# Substitutions in a minibinder against a DUF306 domain-containing protein

The target is a DUF306 domain-containing protein from Gammaproteobacteria.

Target sequence: MTHKRHYFWLAATIGLLASAYLNAQGEDSSPLENTSWQLVEIKSSSGAVQRPGNPENYLLRFRLNGRAQITADCNEAGATWDHEGNSLRLTELVTTRKLCVAPSLFNFFIMHLQNTRQVELGTERLTLSAENRMAELIFEPYVFTPSF

Starting binder sequence: QEEEEYERFNQSSFFRSAIQEMAQESRDAALRAAAAELLRSYRDNADDGGGGGDDDEYVFRLDESFMRDFFRLYDRFFAAQQ

Co-folded model of the target and the binder:
């Protein structure tokens, strides 16, 4: 009689482990997914700072299925994003090649995005950096506003 | 392997475009000249590795000396644009 109650508890523990296993599979999604960011500044290792005149011209949007949607001044870009812990890579990065009105951060923004290896996700701030931290891209949340 | 080769080619292309931007858009003529010289110097090294192309594609050797030289120039450019 008591052995059947033990099987009940074993079945319950197996069910709890299966639930934790499924939750771990759901946690394969990154906290970056479905977030959108606008560039506030590019900071070099020497402390020099470049700021876009309009942060809404420099957007990084982490879409579903590992897709990144990028606005870079007068150009658009797409990439694949891969995020694990503090590591982030943007691969297969492809851009349009319009000549933007000078001065533009387009070429530097794209170069830094492709060279990104590390990410720090804060409450109101996203920081992307290269392996050697020679430059940082600093973003704030972008709230999409439908056009009128 | 093919993805790594694509990413290296892509990376080289974006660094090239950044150097070209500095060579064209710096407000300081000495910086424009230094960017143009960096571009030529590492293009010549790329040609030495690959042989043959007249003015065709080249891929920068993105080694430690390239990165050092690039970011020294890049830091000067950002400081001057302030």
């Amino acid at each position: 009689m008591t052995h059947k109650r033990h099987y009940f508890w074993l079945a319950a523990t197996i069910g709890l482990l299966a639930s934790a296993y499924l939750n771990a599979q759901g946690e394969d999604s990154s906290p970056l997914e479905n977030t959108s960011w606008q560039l506030v500044e590019i900071k070099s290792s020497s402390g020099a700072v470049q700021r876009p005149g309009n942060p809404e011209n420099y957007l990084l949007r982490f879409r579903l299925n590992g897709r990144a949607q990028i606005t870079a001044d007068c150009n658009e870009a797409g990439a694949t994003w891969d995020h694990e812990g503090n590591s982030l890579r943007l691969t297969e990065l492809v851009t349009t090649r319009k000549l933007c009105v000078a001065p533009s951060l387009f070429n530097f923004f794209i170069m830094h995005l492709q060279n990104t290896r590390q990410v720090e996700l804060g409450t109101e701030r996203l920081t992307l950096s290269a392996e050697n931290r020679m430059a940082e891209l600093i973003f704030e949340p972008y709230v999409f506003t439908p056009s009128f | 392997q093919e993805e790594e080769e694509y990413e290296r080619f892509n990376q080289s292309s974006f660094f090239r475009s950044a150097i070209q931007e500095m060579a064209q858009e710096s407000r300081d003529a000495a910086l424009r000249a230094a960017a143009a010289e960096l571009l030529r110097s590492y293009r010549d090294n790329a040609d030495d590795g690959g042989g043959g192309g007249d003015d065709d594609e080249y891929v920068f050797r993105l080694d430690e000396s390239f990165m050092r030289d690039f970011f020294r120039l890049y830091d000067r450019f950002f400081a001057a644009q302030q």

All structures and binding outcomes here are computational predictions, and none comes from an assay.

## Contacts along binder helices 1 and 3

In trial 1, N10V, D75N and F78Y are predicted to be inconsequential for binding, although the binder adopts a different pose. Binder Phe78 lies against target Ile42, Gln50 and Phe108, whereas Tyr78 meets Arg63 and Arg67. Asn75 trades the aspartate's hydrogen bond with target Ser44 for one with Glu76, and Val10 rests on target Glu92 without the asparagine's bond to the Leu93 backbone. The starting design remains the parent, the best design so far, on which each trial is built.

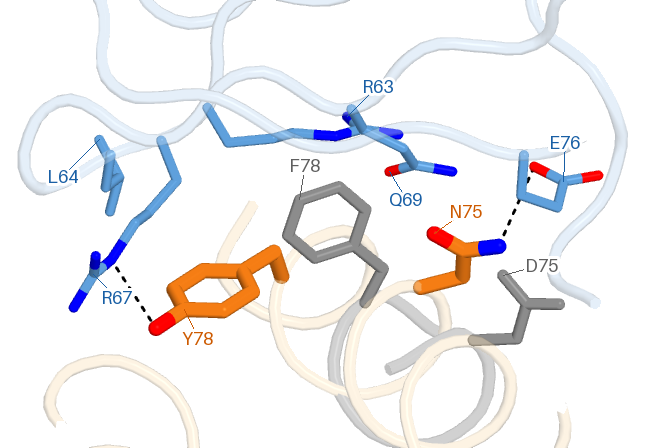
F78Y and D75N near target Arg63, Arg67, Gln69 and Glu76, with the old binder laid onto the new pose (old side chains gray, new ones orange, target residues blue). Each close-up shows one of several predicted models, with close polar atoms joined by dashes; only those that persist from model to model count as bonds in the text.

Were the binder to take on E7K, F14W and F15L (trial 2), the predicted result would be a large loss of binding. The variant has no reliable placement on the target. In the parent's helix 1, Phe14 sits among target Leu93, Thr95, Ile110, Met111 and Gln114, Phe15 covers Met111, and Glu7 hydrogen-bonds to the Glu92 backbone. Tryptophan may overfill this largely hydrophobic site, but any of the substitutions could be responsible.

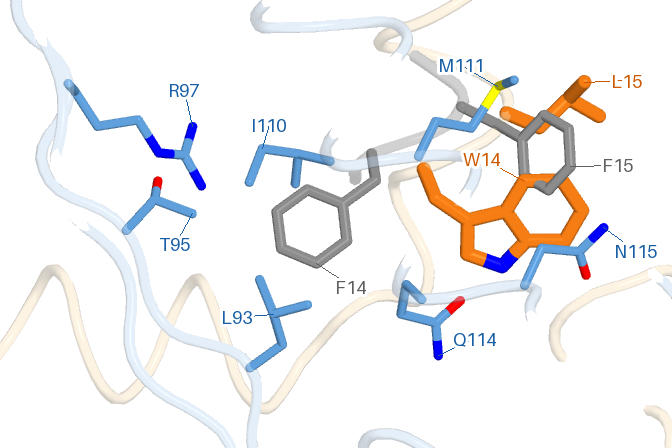
F14W and F15L, overlaid on the parent's pose, near target Leu93, Thr95, Ile110 and Met111.

Under F15I and F78I (trial 3), the interface is expected to become much weaker. Binder Ile15 only grazes target Met111 and Asn115, and neighboring Phe14 loses Met111 and picks up Arg97. Ile78 lies along target Ala48, Val49 and Gln50, giving up Ile42 and Phe108. Poorer coverage of the hydrophobic Met111 side chain is a plausible cause.

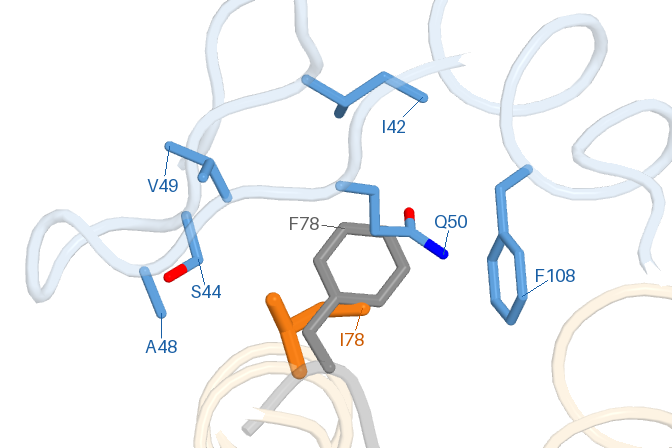
F78I beside target Ile42, Ala48, Val49, Gln50 and Phe108.

For predicted binding, E7K, F15W and E25N (trial 4) are very harmful. Binder Trp15 still covers target Met111 and also reaches Asn115, while position 25 only brushes Ala102, before and after. Lys7, however, keeps neither the glutamate's contact with target Thr91 nor its bond to the Glu92 backbone, and binder Asn10 loses its bond to Leu93. This end of helix 1 appears to loosen, although the bulkier Trp15 may also contribute.

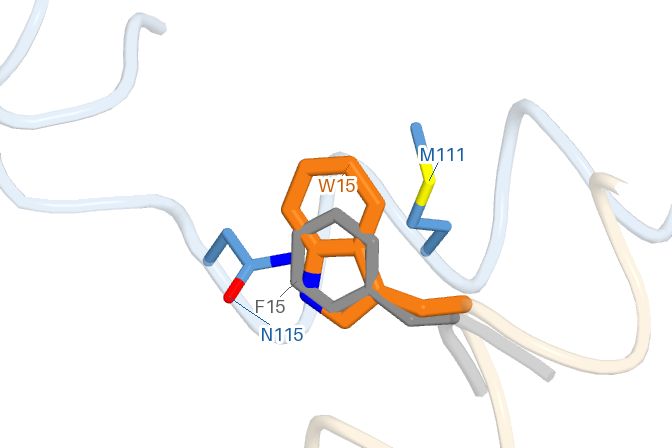
F15W with target Met111 and Asn115.

## Binder side chains around target Phe108 and Met111

With Y74H and F77Q (trial 5), the binder is predicted to suffer a large loss of binding, and no dependable pose emerges. In the parent's helix 3, both aromatic rings rest on target Phe108, and Tyr74 also hydrogen-bonds to His112. The smaller, more polar replacements probably shield Phe108 poorly.

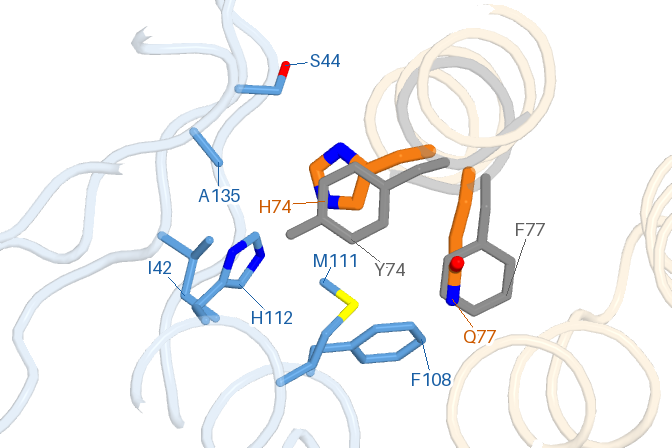
Y74H and F77Q, superposed on the parent's pose, near target Phe108, Met111 and His112.

Under F70E and Q81N (trial 6), the modelled interface becomes much weaker, and the binder's position is uncertain. Binder Phe70 lies against target Met111, whereas Gln81 hardly reaches Gln50. F70E is the likelier cause, since burying a carboxylate against methionine costs hydration and offers no charged partner in return.

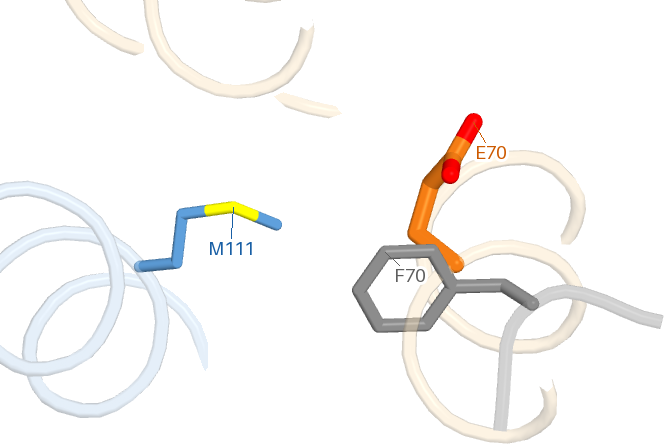
F70E beside target Met111.

In trial 7, E21M, F71M and F78L are predicted to be severely harmful to binding, leaving no well-defined complex. In the parent, binder Glu21 hydrogen-bonds to target Asn107, Phe71 touches Met134, and Phe78 reaches Ile42, Gln50 and Phe108. Methionine cannot reproduce the bond at position 21, and two rings disappear along with it, so the effects cannot be separated.

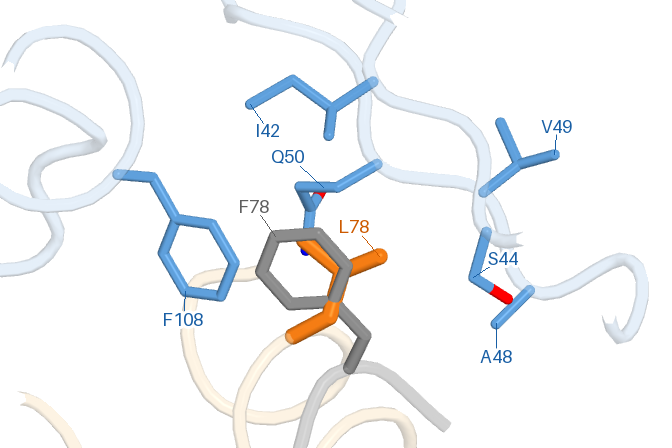
F78L among target Ile42, Ala48, Val49, Gln50 and Phe108.

Were the binder to acquire S17N and A18W (trial 8), a large loss of binding would be expected. The variant cannot be placed with confidence. Binder Ser17 only skims target Arg97 and Asn107, but Ala18 sits directly against Phe108. A site where a methyl group already makes contact probably has no room for an indole ring, and asparagine is also less suited to a helix.

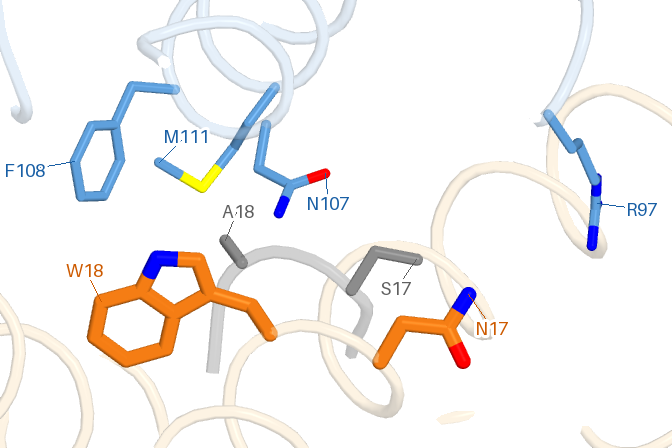
A18W and S17N near target Arg97, Asn107, Phe108 and Met111.

Under F78H and Q81T (trial 9), the computed interface becomes far weaker, again without a trustworthy pose. Binder Gln81 has only marginal contact with target Gln50, which directs suspicion to position 78. Histidine keeps a ring there but is more polar, and may be a poor partner for target Ile42 and Phe108.

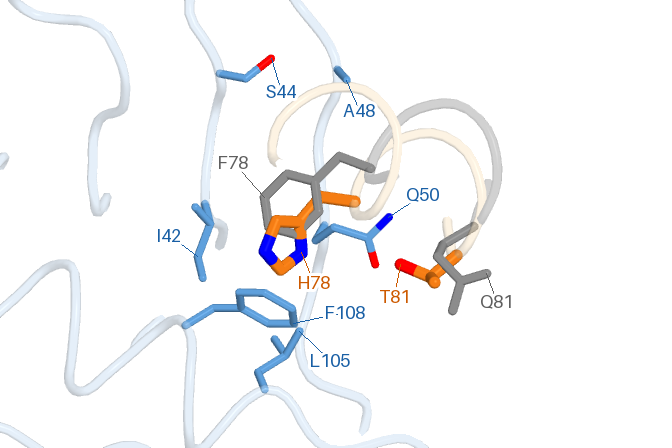
F78H and Q81T, placed on the parent's pose, near target Ile42, Gln50, Leu105 and Phe108.

For binding to the target, S13Y, F14V and F78S (trial 10) are predicted to be highly detrimental. Binder Val14 retains target Ile110 and Met111 but no longer reaches Leu93, Thr95 or Gln114, and Ser78 makes only glancing contacts. Tyr13 leans on target Arg97, and binder Tyr74 exchanges its hydrogen bond with His112 for one with Gln50. These contacts, and new bonds from binder Asp75 to target Ser45, apparently cannot offset the lost hydrophobic packing.

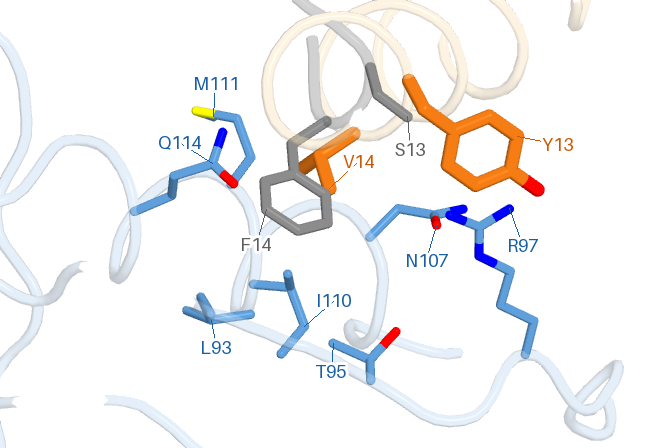
F14V and S13Y with target Leu93, Thr95, Arg97, Ile110 and Met111.

Adopting E21R and F78I (trial 11) would bring a large predicted loss of binding, with no settled pose. Binder Glu21 bonds to target Asn107 while lying on Phe108, and the longer, positively charged arginine may not fit that arrangement. Ile78 simultaneously removes another ring from Phe108. None of the substitutions tried up to this point is carried forward.

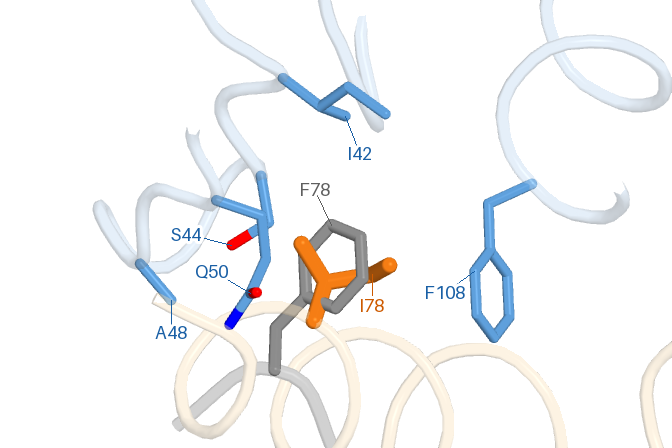
F78I, overlaid on the parent's pose, near target Ile42, Gln50 and Phe108.

## The rim of the interface

Under N10R and E21Q (trial 12), the interface is predicted to become stronger. Binder Gln21 keeps the glutamate's contacts with target Asn107 and Phe108 and adds a hydrogen bond to the Ser104 backbone, plausibly because an amide can donate as well as accept. Arg10 gives up the bond to the target's Leu93 backbone and lies against Glu92, whose charge complements its own. Binder Glu7 also gains a bond to target Gln114. Either substitution could account for the gain, and both enter the new parent.

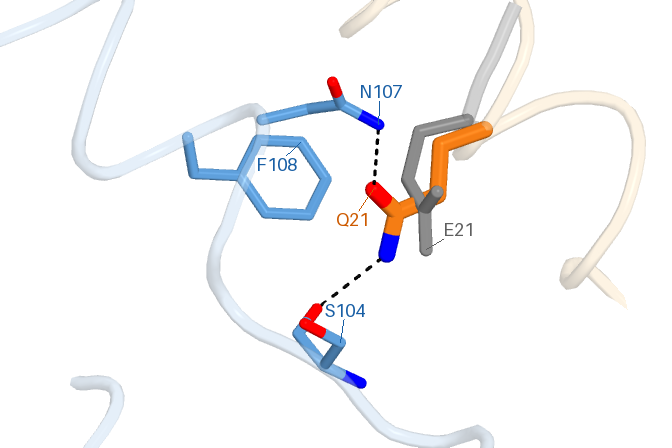
E21Q with target Ser104, Asn107 and Phe108.

In trial 13, F15V, D48E and D75A are expected to be very harmful to binding, and the variant lacks a credible pose. In the current parent, binder Phe15 covers target Met111 and Asn115, Asp75 hydrogen-bonds to Ser44 and Ser46, and Asp48, in a binder loop, has no lasting target contact. Valine may be too short to cover Met111, as isoleucine appears to be, although this trial alone cannot exclude the loss of the serine bonds as a cause. The parent is retained.

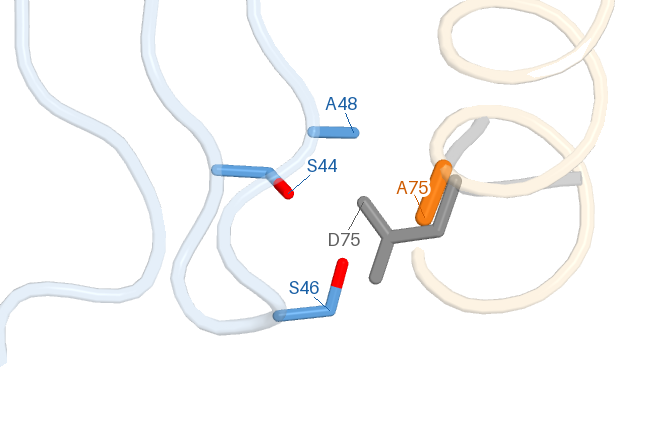
D75A, superposed on the parent's pose, near target Ser44, Ser46 and Ala48.

Were the binder to take on S17A, D75A and F78I (trial 14), the result would be an improvement in predicted binding. Binder Ala17 touches target Asn107 as the serine does, and is better suited to a helix. Ala75 gives up the bonds to target Ser44 and Ser46, while Ile78 leaves Phe108 to lie along Ala48, Val49 and Gln50. Binder Tyr74 gains packing on target Ile42 and a hydrogen bond to Gln50, and Phe71 reaches Ala130. Closer seating of helix 3 may outweigh the lost bonds, which include those from binder Glu7 to target Gln114 and from Gln11 to Asn115.

All three substitutions are carried forward. D75A and F78I also occur in much poorer variants, so their effects either depend on context or are masked there by the accompanying changes.

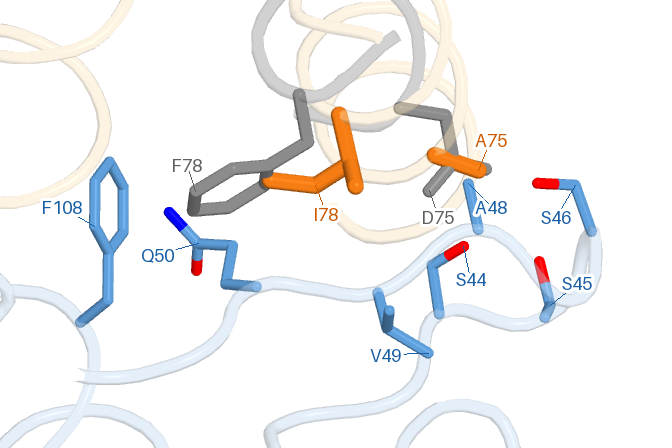
F78I and D75A beside target Ser44, Ser45, Ser46, Ala48, Val49 and Gln50.

Under Q11R and F77Y (trial 15), the modelled interface becomes neither stronger nor weaker. Binder Arg11 keeps the glutamine's packing on target Gln114 and adds hydrogen bonds to Gln114 and Asn115, but approaches the like-charged Arg117. Tyr77 rests on target Phe108 just as phenylalanine does. Binder Met67 gains target Met134 while Phe14 loses Met111, so gains and costs may cancel. Neither substitution is kept.

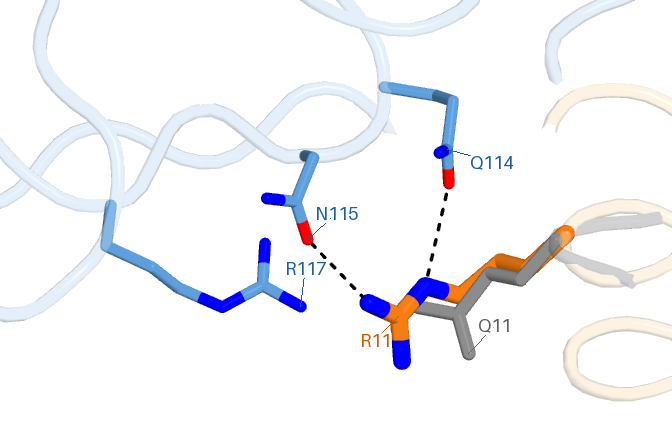
Q11R with target Gln114, Asn115 and Arg117.

For predicted binding, F9R and R72A (trial 16) are inconsequential. Neither binder position holds a steady contact with the target before or after substitution, which probably explains why such large chemical changes are tolerated. The parent is unchanged.

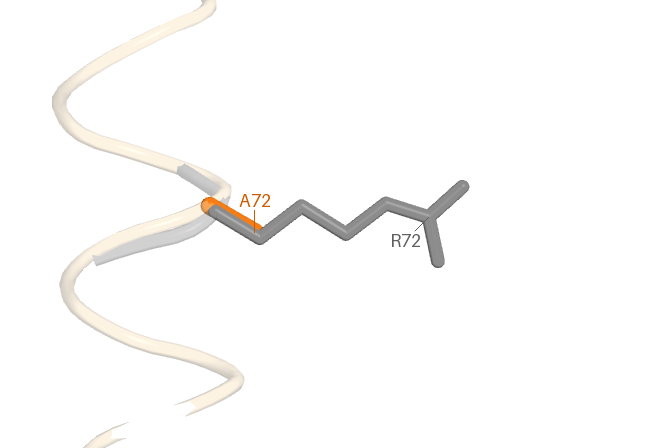
R72A, with no target residue near enough to be drawn.

## The interface as a whole

The best design is that of trial 14, carrying N10R, S17A, E21Q, D75A and F78I. It is predicted to bind far better than the starting design, and its interface is modelled with confidence.

Final binder sequence: QEEEEYERFRQSSFFRAAIQQMAQESRDAALRAAAAELLRSYRDNADDGGGGGDDDEYVFRLDESFMRDFFRLYARFIAAQQ

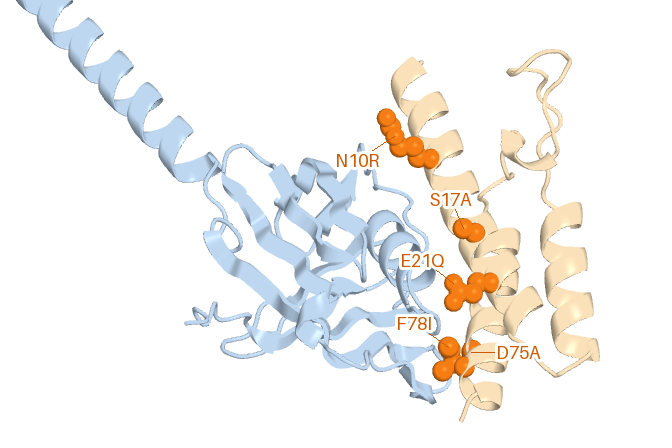
The final complex, with the target in pale blue, the binder in pale orange and side chains that differ from the start as orange spheres.

The predictions favor a binder that covers the target helix bearing Phe108 and Met111 with hydrophobic side chains. Binder Phe14, Phe15 and Phe70 surround Met111, with Phe14 extending to Leu93 and Thr95. Binder Ala18, Met22, Tyr74 and Phe77 enclose Phe108, and Phe71 reaches target His112 and Met134. Position 18 appears to need a small residue, position 74 suits a ring that can hydrogen-bond to target Gln50 and His112, and position 77 accepts phenylalanine or tyrosine.

At the rim, the favored combination has binder Glu7 bonded to the target's Glu92 backbone, Arg10 beside Glu92, and Gln21 bonded to Ser104 and Asn107. Alanine at 17 and 75 is favored together with isoleucine at 78, which lies along the target strand from Ala48 to Gln50.

Because substitutions are tested in groups, the cautions are inferences. The predictions argue against replacing binder Phe14 or Phe15, adding bulk at 18, introducing charge at 70, and placing lysine at 7 or methionine or arginine at 21. They also disfavor trading the rings at 74 and 77 for smaller polar groups, or putting serine or histidine at 78. Extra hydrogen bonds close to a like charge, as with binder Arg11 near target Arg117, bring no evident predicted gain.